# Tuning a minibinder against molybdenum cofactor sulfurase

The target, molybdenum cofactor sulfurase (possibly just one domain of it): MQAGTLAAIWRYPVKALRAEPLAAAAILADGLEGDRTAALVVQTPDHTRAGKPFRGKESPRLHLTADPQTAIAEAAGARVGIALDRTQPRWFDARPVSVLFDLWVRDVEALVGDALDPLRWRPNLFVTAAPSFALREPQLVGAALQCGAVALRVVDTIDRCVTPNYDVVTGESDARVLREVAQQRGNVVGVYCEVVTPGTVRAGDAVTLG

The starting binder, 74 residues long: MYRRYEREVDRLDEEVDRLIARLRAARRSGDRAEQRRLLRRINELQDRIHGDLMYIFYLEAYYAARGENPYDAR

Modelled complex:
């Protein structure tokens, strides 16, 4: 079944930092090439997050920069030492690939009453749904998605924290976003996938449910 | 005071993670009453996390406007 068209591809070379838009991406067995291959790890010994990744939840402007040195300087100004860490191959929250359909964003926009940038949800693959596609995230769990030569299996829905509240340009918080997701969508926006068949995806590729 | 809010956010976030794990199990079993109960608790805790974070950001902005660091002003 035609599910939609791949509208955008994003990767996040450093966890929590700014998205990098791609026209095409290699999807490896463990995720998009170059996605979350580094993180900024808290070095301050008495910090509650010592030894753990520095997060966008506590730093609403973190996703606005692509440069780890800028993030390090800003954290140091607040007396939080962080350092770039590339010692792990991946720094995922849960799964290697996230997929977001535009109709799910439209659901939240309708609840909030304002336009919402899809990057609030930090997807890897953003799909414009086909006119006949009306499925929501719980209905996709266990399904196969095909995009070009790439095959993905939807393994879970994505539960959200406060980070989607932060505007992707300004960092300003809109508490309505998470509240509506929690109250009206069971705390879910988007799906996590595992990679069944690696390959290359390109913006404009057809996405089929399978 | 500032660090107290940071510690509370971390504690609440860990509890939310545990509740989400139970929510995922309730979704798989089809237990709708458990799902509703867990979602209410998750929403409550995330509202508290949000409030704590807004206060943390307020303190950061307040002390930055004065040329100070909130960690030093405790």
């Amino acid at each position: 079944m035609q599910a939609g068209t791949l509208a955008a591809i994003w990767r996040y070379p450093v966890k929590a930092l700014r998205a990098e838009p791609l026209a095409a991406a290699a999807i490896l067995a463990d995720g998009l090439e170059g996605d979350r291959t580094a993180a900024l790890v808290v070095q301050t010994p008495d910090h509650t997050r010592a030894g753990k990744p520095f997060r966008g939840k506590e730093s609403p402007r973190l996703h606005l920069t692509a440069d780890p040195q800028t993030a390090i300087a800003e954290a140091a100004g607040a007396r939080v030492g962080i350092a770039l860490d590339r010692t792990q191959p991946r720094w995922f929250d849960a799964r290697p690939v996230s997929v977001l359909f535009d109709l799910w964003v439209r659901d939240v926009e309708a609840l909030v009453g304002d336009a919402l940038d899809p990057l609030r949800w930090r997807p890897n693959l953003f799909v414009t749904a086909a006119p006949s596609f009306a499925l929501r995230e719980p209905q996709l769990v266990g399904a196969a998605l095909q995009c070009g030569a790439v095959a993905l299996r939807v393994v879970d829905t994505i539960d959200r924290c406060v980070t989607p509240n932060y505007d992707v340009v300004t960092g300003e918080s809109d508490a309505r976003v998470l509240r509506e997701v929690a109250q009206q969508r069971g705390n879910v926006v988007g799906v996590y996938c595992e990679v069944v068949t690696p390959g290359t995806v390109r913006a404009g590729d057809a996405v089929t449910l399978g | 005071m500032y660090r107290r809010y940071e510690r509370e956010v971390d504690r609440l976030d860990e509890e939310v993670d545990r509740l989400i794990a139970r929510l995922r199990a309730a979704r798989r079993s089809g237990d709708r009453a458990e799902q509703r109960r867990l979602l209410r608790r998750i929403n409550e805790l995330q509202d508290r996390i949000h409030g704590d974070l807004m206060y943390i950001f307020y303190l950061e902005a307040y002390y930055a406007a004065r040329g100070e660091n909130p960690y030093d002003a405790r």

The binder presents two helices and a tail loop. Helix 1 runs past charged target residues, including Arg55, Lys57, Asp156 and Asp159. Helix 2 lies along a surface stretching from the target's Pro60 and Tyr166 to Ala182 and Gly186, and the tail reaches the target's Arg79.

Every structure here is computed, and so is every verdict on whether binding rises, falls or holds; nothing is measured. Each mutant is built from, and compared with, the best design so far, called the template. Mutations are always in the binder.

## Around the target's Arg160 and Arg79

Can a mutant combining Arg27→Asp, Asn43→Leu and Gln46→Arg out-bind the template? No, it is predicted to fall far short. It has no reliable pose, so only the old contacts can guide us. Binder Arg27 forms a salt bridge with target Asp159, Asn43 rests on target Ala182, and Gln46 hydrogen-bonds to the backbone of target Arg160. An aspartate facing Asp159 could be repelled, but the blame cannot be divided among the mutations.

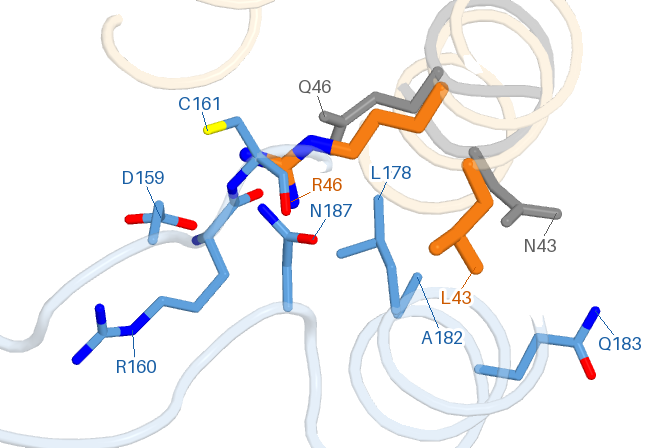
Gln46→Arg and Asn43→Leu laid onto the template's pose near target Arg160, Leu178 and Ala182, with old side chains gray, new ones orange and target residues blue. These views use one predicted model apiece and draw its polar contacts as dashes; some don't hold up in repeat predictions, and the text doesn't count them.

Does Gln46→Met enhance binding? No, it reduces predicted binding. Methionine keeps the contact with target Leu178 and adds one with Cys161, but it cannot replace glutamine's hydrogen bond to the Arg160 backbone. That bond seems to be worth more than the extra packing.

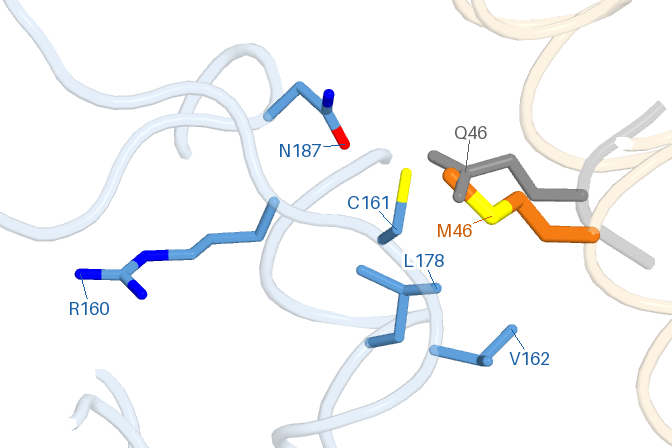
Gln46→Met beside target Arg160, Cys161 and Leu178.

Is binding preserved, improved or reduced after Glu6→Ser, Leu39→Arg and Asn69→Gly? Greatly reduced, by prediction, and the pose is again uncertain. In the template, Glu6 only grazes the target, Leu39 sits against target Gly186, and Asn69 hydrogen-bonds to the backbone of target Gly77. Charging the leucine's position or stripping away the asparagine's side chain could each be costly.

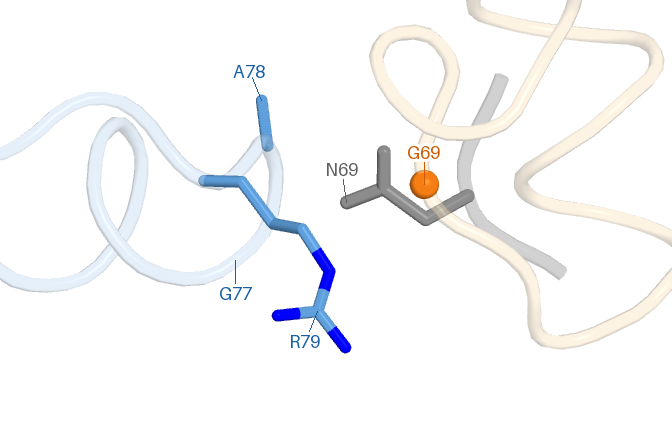
Asn69→Gly laid onto the template's pose beside target Gly77, Ala78 and Arg79.

Can the Leu39→Lys, Asn69→Lys and Asp72→Asn mutant beat the template? No, it is computed to be far weaker, with no dependable pose. Binder Asp72 originally pairs with target Arg79. Neutralizing it while placing a lysine nearby may make the tail a poor partner for that arginine, though the new charge at position 39 is also a suspect.

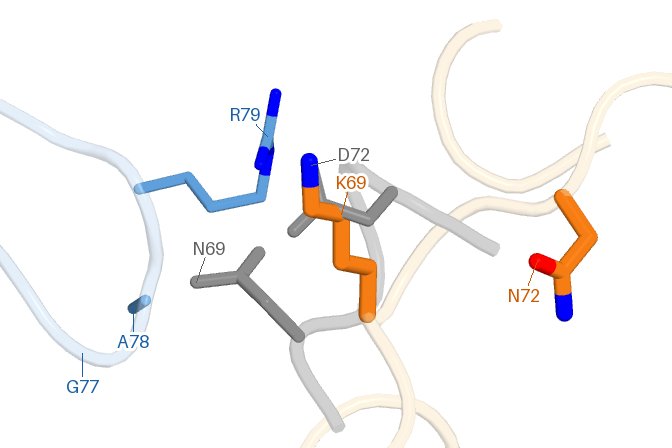
Asn69→Lys and Asp72→Asn near target Gly77, Ala78 and Arg79.

## Along the helices and into the tail

Does Arg24→Lys strengthen binding? Yes, the model says it does, and this mutant becomes the template. On helix 1, the arginine bridges to target Asp156 and Asp159, whereas the lysine here reaches only Asp156. Both suit an acidic patch, and the contacts do not explain the preference.

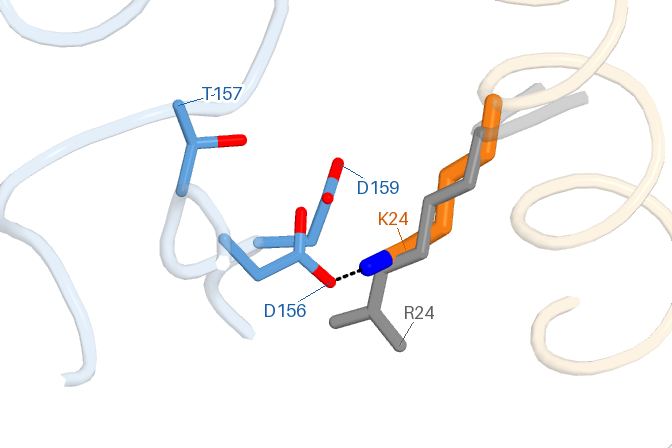
Arg24→Lys facing target Asp156, Thr157 and Asp159.

What becomes of binding after Phe57→Ala? It is predicted to weaken. The binder's phenylalanine on helix 2 covers target Glu58, Pro60 and Tyr166, while alanine makes no lasting contact. A methyl group is probably too short to reach this surface.

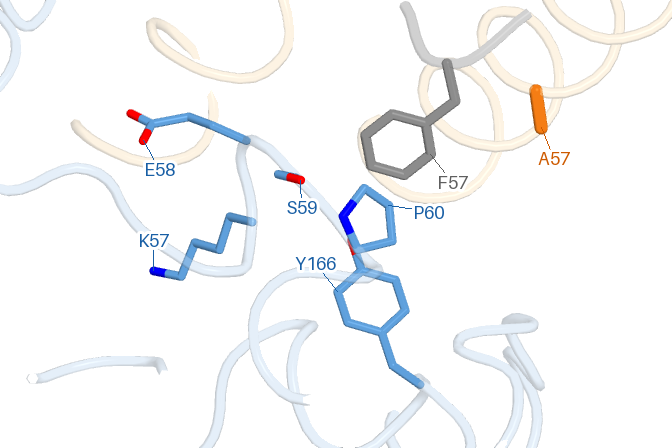
Phe57→Ala opposite target Glu58, Pro60 and Tyr166.

Can Met54→Phe, Asn69→Ser and Tyr71→His together outdo the template? No, they are predicted to fall well behind. Position 54 loses its hold on target Ser173, while Ser69 still touches target Arg79. His71 turns to Arg79 too, giving up the tyrosine's hydrogen bond and packing with target His47. Binder Asp10 also loses a salt bridge to target Arg55, so no single cause stands out.

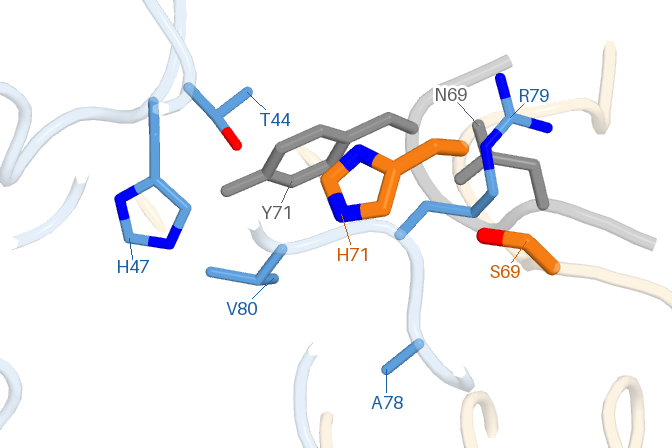
Tyr71→His and Asn69→Ser near target His47, Ala78 and Arg79.

Does Arg7→Ser enhance binding? No, predicted binding is about the same, and the template keeps Arg7. The arginine leans on target Thr48, which serine hardly reaches, but binder Asp10 now packs there. The arginine's contact appears minor or easily replaced.

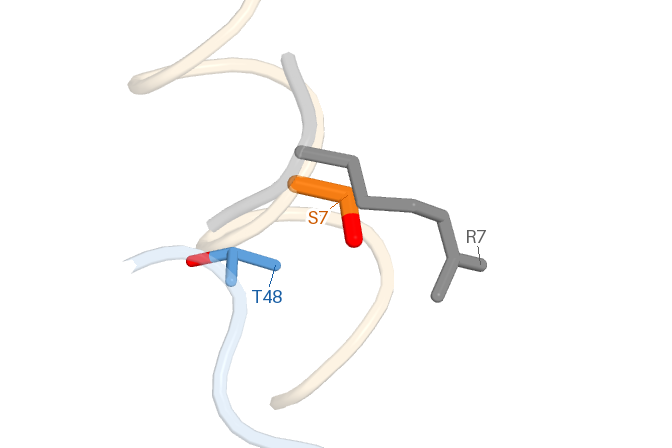
Arg7→Ser next to target Thr48.

## The Tyr166 patch and its surroundings

Is binding preserved, improved or reduced by His50→Phe? Improved, in the model, and the mutation is carried forward. Histidine, on helix 2, hydrogen-bonds to target Ser173 and touches Ala175. Phenylalanine gives up the bond but packs against both residues, as well as Val162, Asn165 and Tyr166. A broad nonpolar ring probably fills this patch better than a smaller polar one.

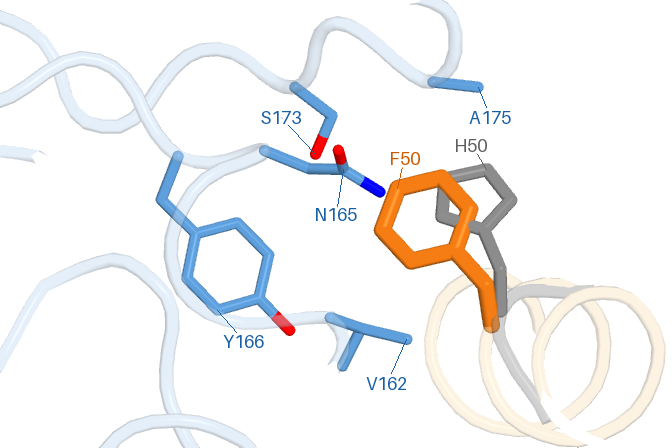
His50→Phe among target Val162, Asn165, Tyr166, Ser173 and Ala175.

Can the Glu6→Arg, Asp10→Glu and Asn43→Leu mutant out-bind the template? Yes, it is predicted to, and all three mutations join the template. Binder position 6 trades a salt bridge with target Arg79 for one with Glu58, and hydrogen-bonds to His47. Asp10 paired with target Arg55 but sat near the like-charged Glu58; the longer Glu10 pairs with Arg49 and Lys52 instead.

Leu43, meanwhile, extends its contact from target Ala182 to Arg179 and Gln183. Better charge matching and wider packing are both plausible reasons, but neither is isolated. Leu43 also appeared in the first mutant, a reminder that a group's outcome says little about any one member.

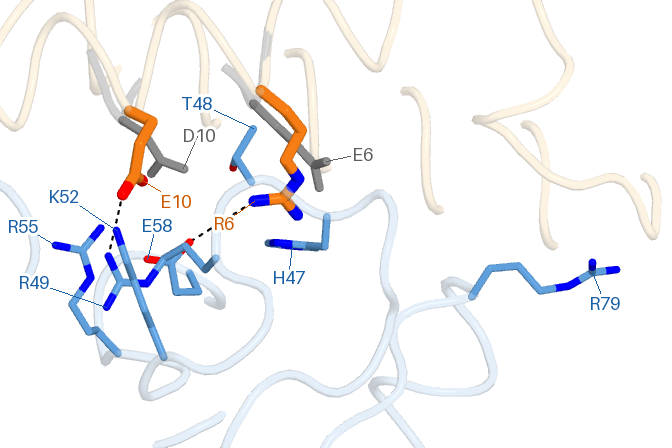
Asp10→Glu and Glu6→Arg near target His47, Arg49, Lys52, Arg55 and Glu58.

Do Arg6→Lys, Phe50→Leu and Leu53→Gln enhance binding? No, they cut predicted binding sharply. Lys6 loses target His47 and only brushes Glu58. Gln53 swaps packing on target Lys57 for a hydrogen bond to its backbone. Leu50 retains only Ala175 of the patch that phenylalanine covered. This fits the idea that the ring matters, although the other mutations may share the cost.

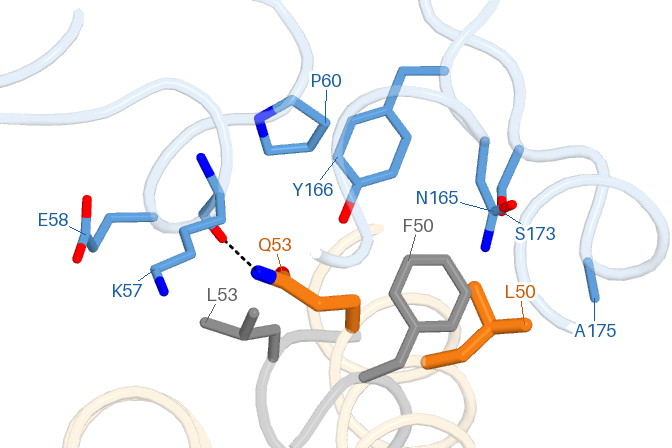
Phe50→Leu and Leu53→Gln near target Lys57, Tyr166 and Ala175.

## The Gly186 loop and the flanks

How does binding fare after Arg27→His? It is predicted to drop steeply. The arginine on helix 1 both pairs with target Asp159 and hydrogen-bonds to the Gly186 backbone. Histidine, shorter and mostly uncharged, holds neither. Reach and positive charge both seem important, which also fits the earlier mutant carrying Asp27.

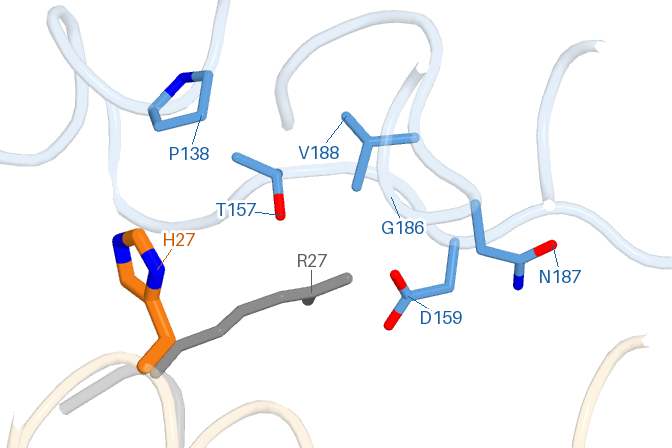
Arg27→His near target Asp159, Gly186 and Asn187.

Can Arg6→Glu, Leu43→Phe and Phe57→Glu together beat the template? No, they roughly tie in the prediction, so the template stays. Glu6 keeps target His47 but loses the Glu58 salt bridge. Phe43 packs on target Leu178, Arg179 and Ala182. Glu57 loses much of the ring's packing, yet still touches target Pro60 and gains a salt bridge to Arg61. Unlike alanine, it may be making up for the missing ring, though gains and losses could be cancelling across positions.

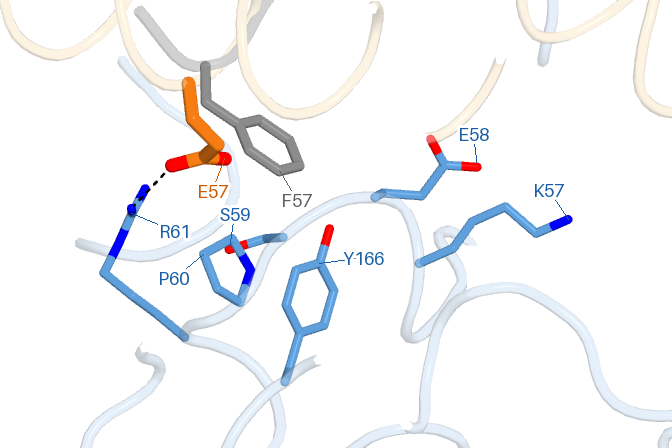
Phe57→Glu near target Pro60, Arg61 and Tyr166.

Does Leu39→Trp enhance binding? No, computed binding is much weaker. Leucine, on helix 2, fits against target Gly186 and Asn187. Tryptophan gains a hydrogen bond to the Gly186 backbone but loses Asn187. That modest change hardly explains so large a drop; perhaps the indole is too bulky for this spot.

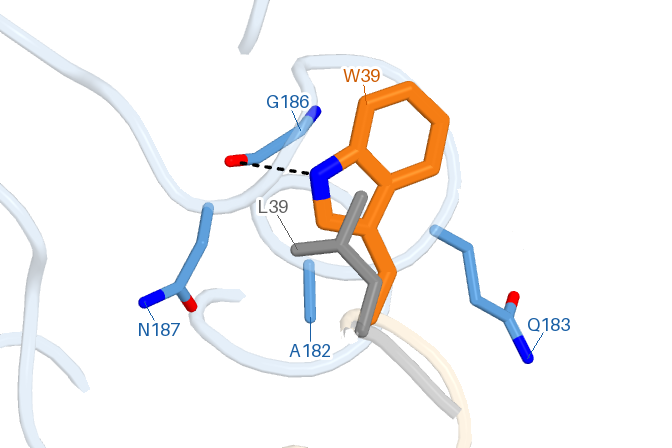
Leu39→Trp against target Gly186 and Asn187.

Is binding preserved, improved or reduced with Glu68→Trp? Preserved, as far as the model can tell, and Glu68 stays. Either side chain only skims target Arg79, so this tail position probably contributes little.

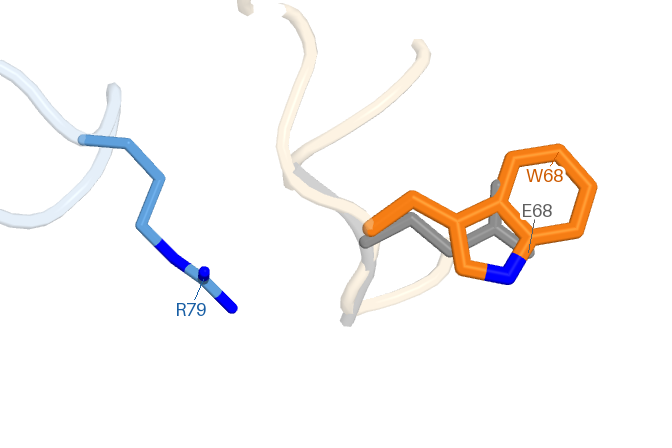
Glu68→Trp beside target Arg79.

## What the target wants

The best design carries Glu6→Arg, Asp10→Glu, Arg24→Lys, Asn43→Leu and His50→Phe. It is predicted to bind far better than the starting binder, with a confidently modelled interface.

Its sequence: MYRRYRREVERLDEEVDRLIARLKAARRSGDRAEQRRLLRRILELQDRIFGDLMYIFYLEAYYAARGENPYDAR

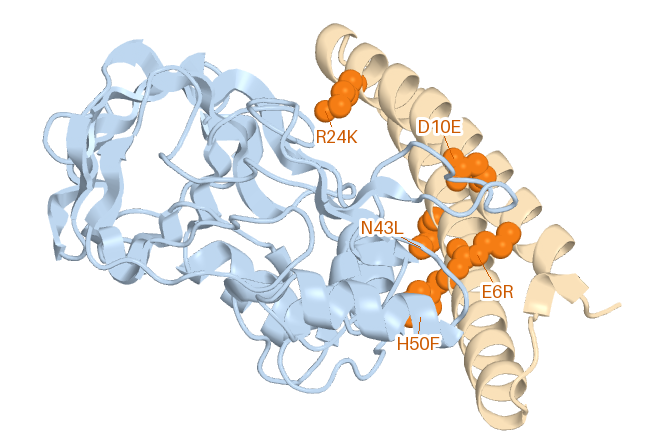
The final complex, with the target pale blue, the binder pale orange and the side chains that differ from the start shown as orange spheres.

On helix 1, the predictions favor charges that complement the target. Arg27 has strong support as a link to target Asp159 and the Gly186 backbone. Lysine is preferred at position 24, and in the final model it reaches both Asp156 and Asp159. Arg6, facing target Glu58, and Glu10, facing Arg49 and Lys52, are supported only as a group with Leu43.

On helix 2, they favor phenylalanine at position 50 for the target's Val162 and Tyr166 patch, glutamine at 46 for its backbone hydrogen bond, and leucine at 39 against Gly186. Position 43 accommodates leucine and perhaps phenylalanine. Position 57 seems to need a side chain long enough to reach target Pro60, whether phenylalanine or possibly glutamate. Positions 7 and 68 look tolerant.

The predictions argue against histidine at 27, tryptophan at 39, methionine at 46 and alanine at 57. They also counsel caution with a positive charge at 39 and with replacing the tail's Asn69, Tyr71 or Asp72, although those changes were only seen in combination.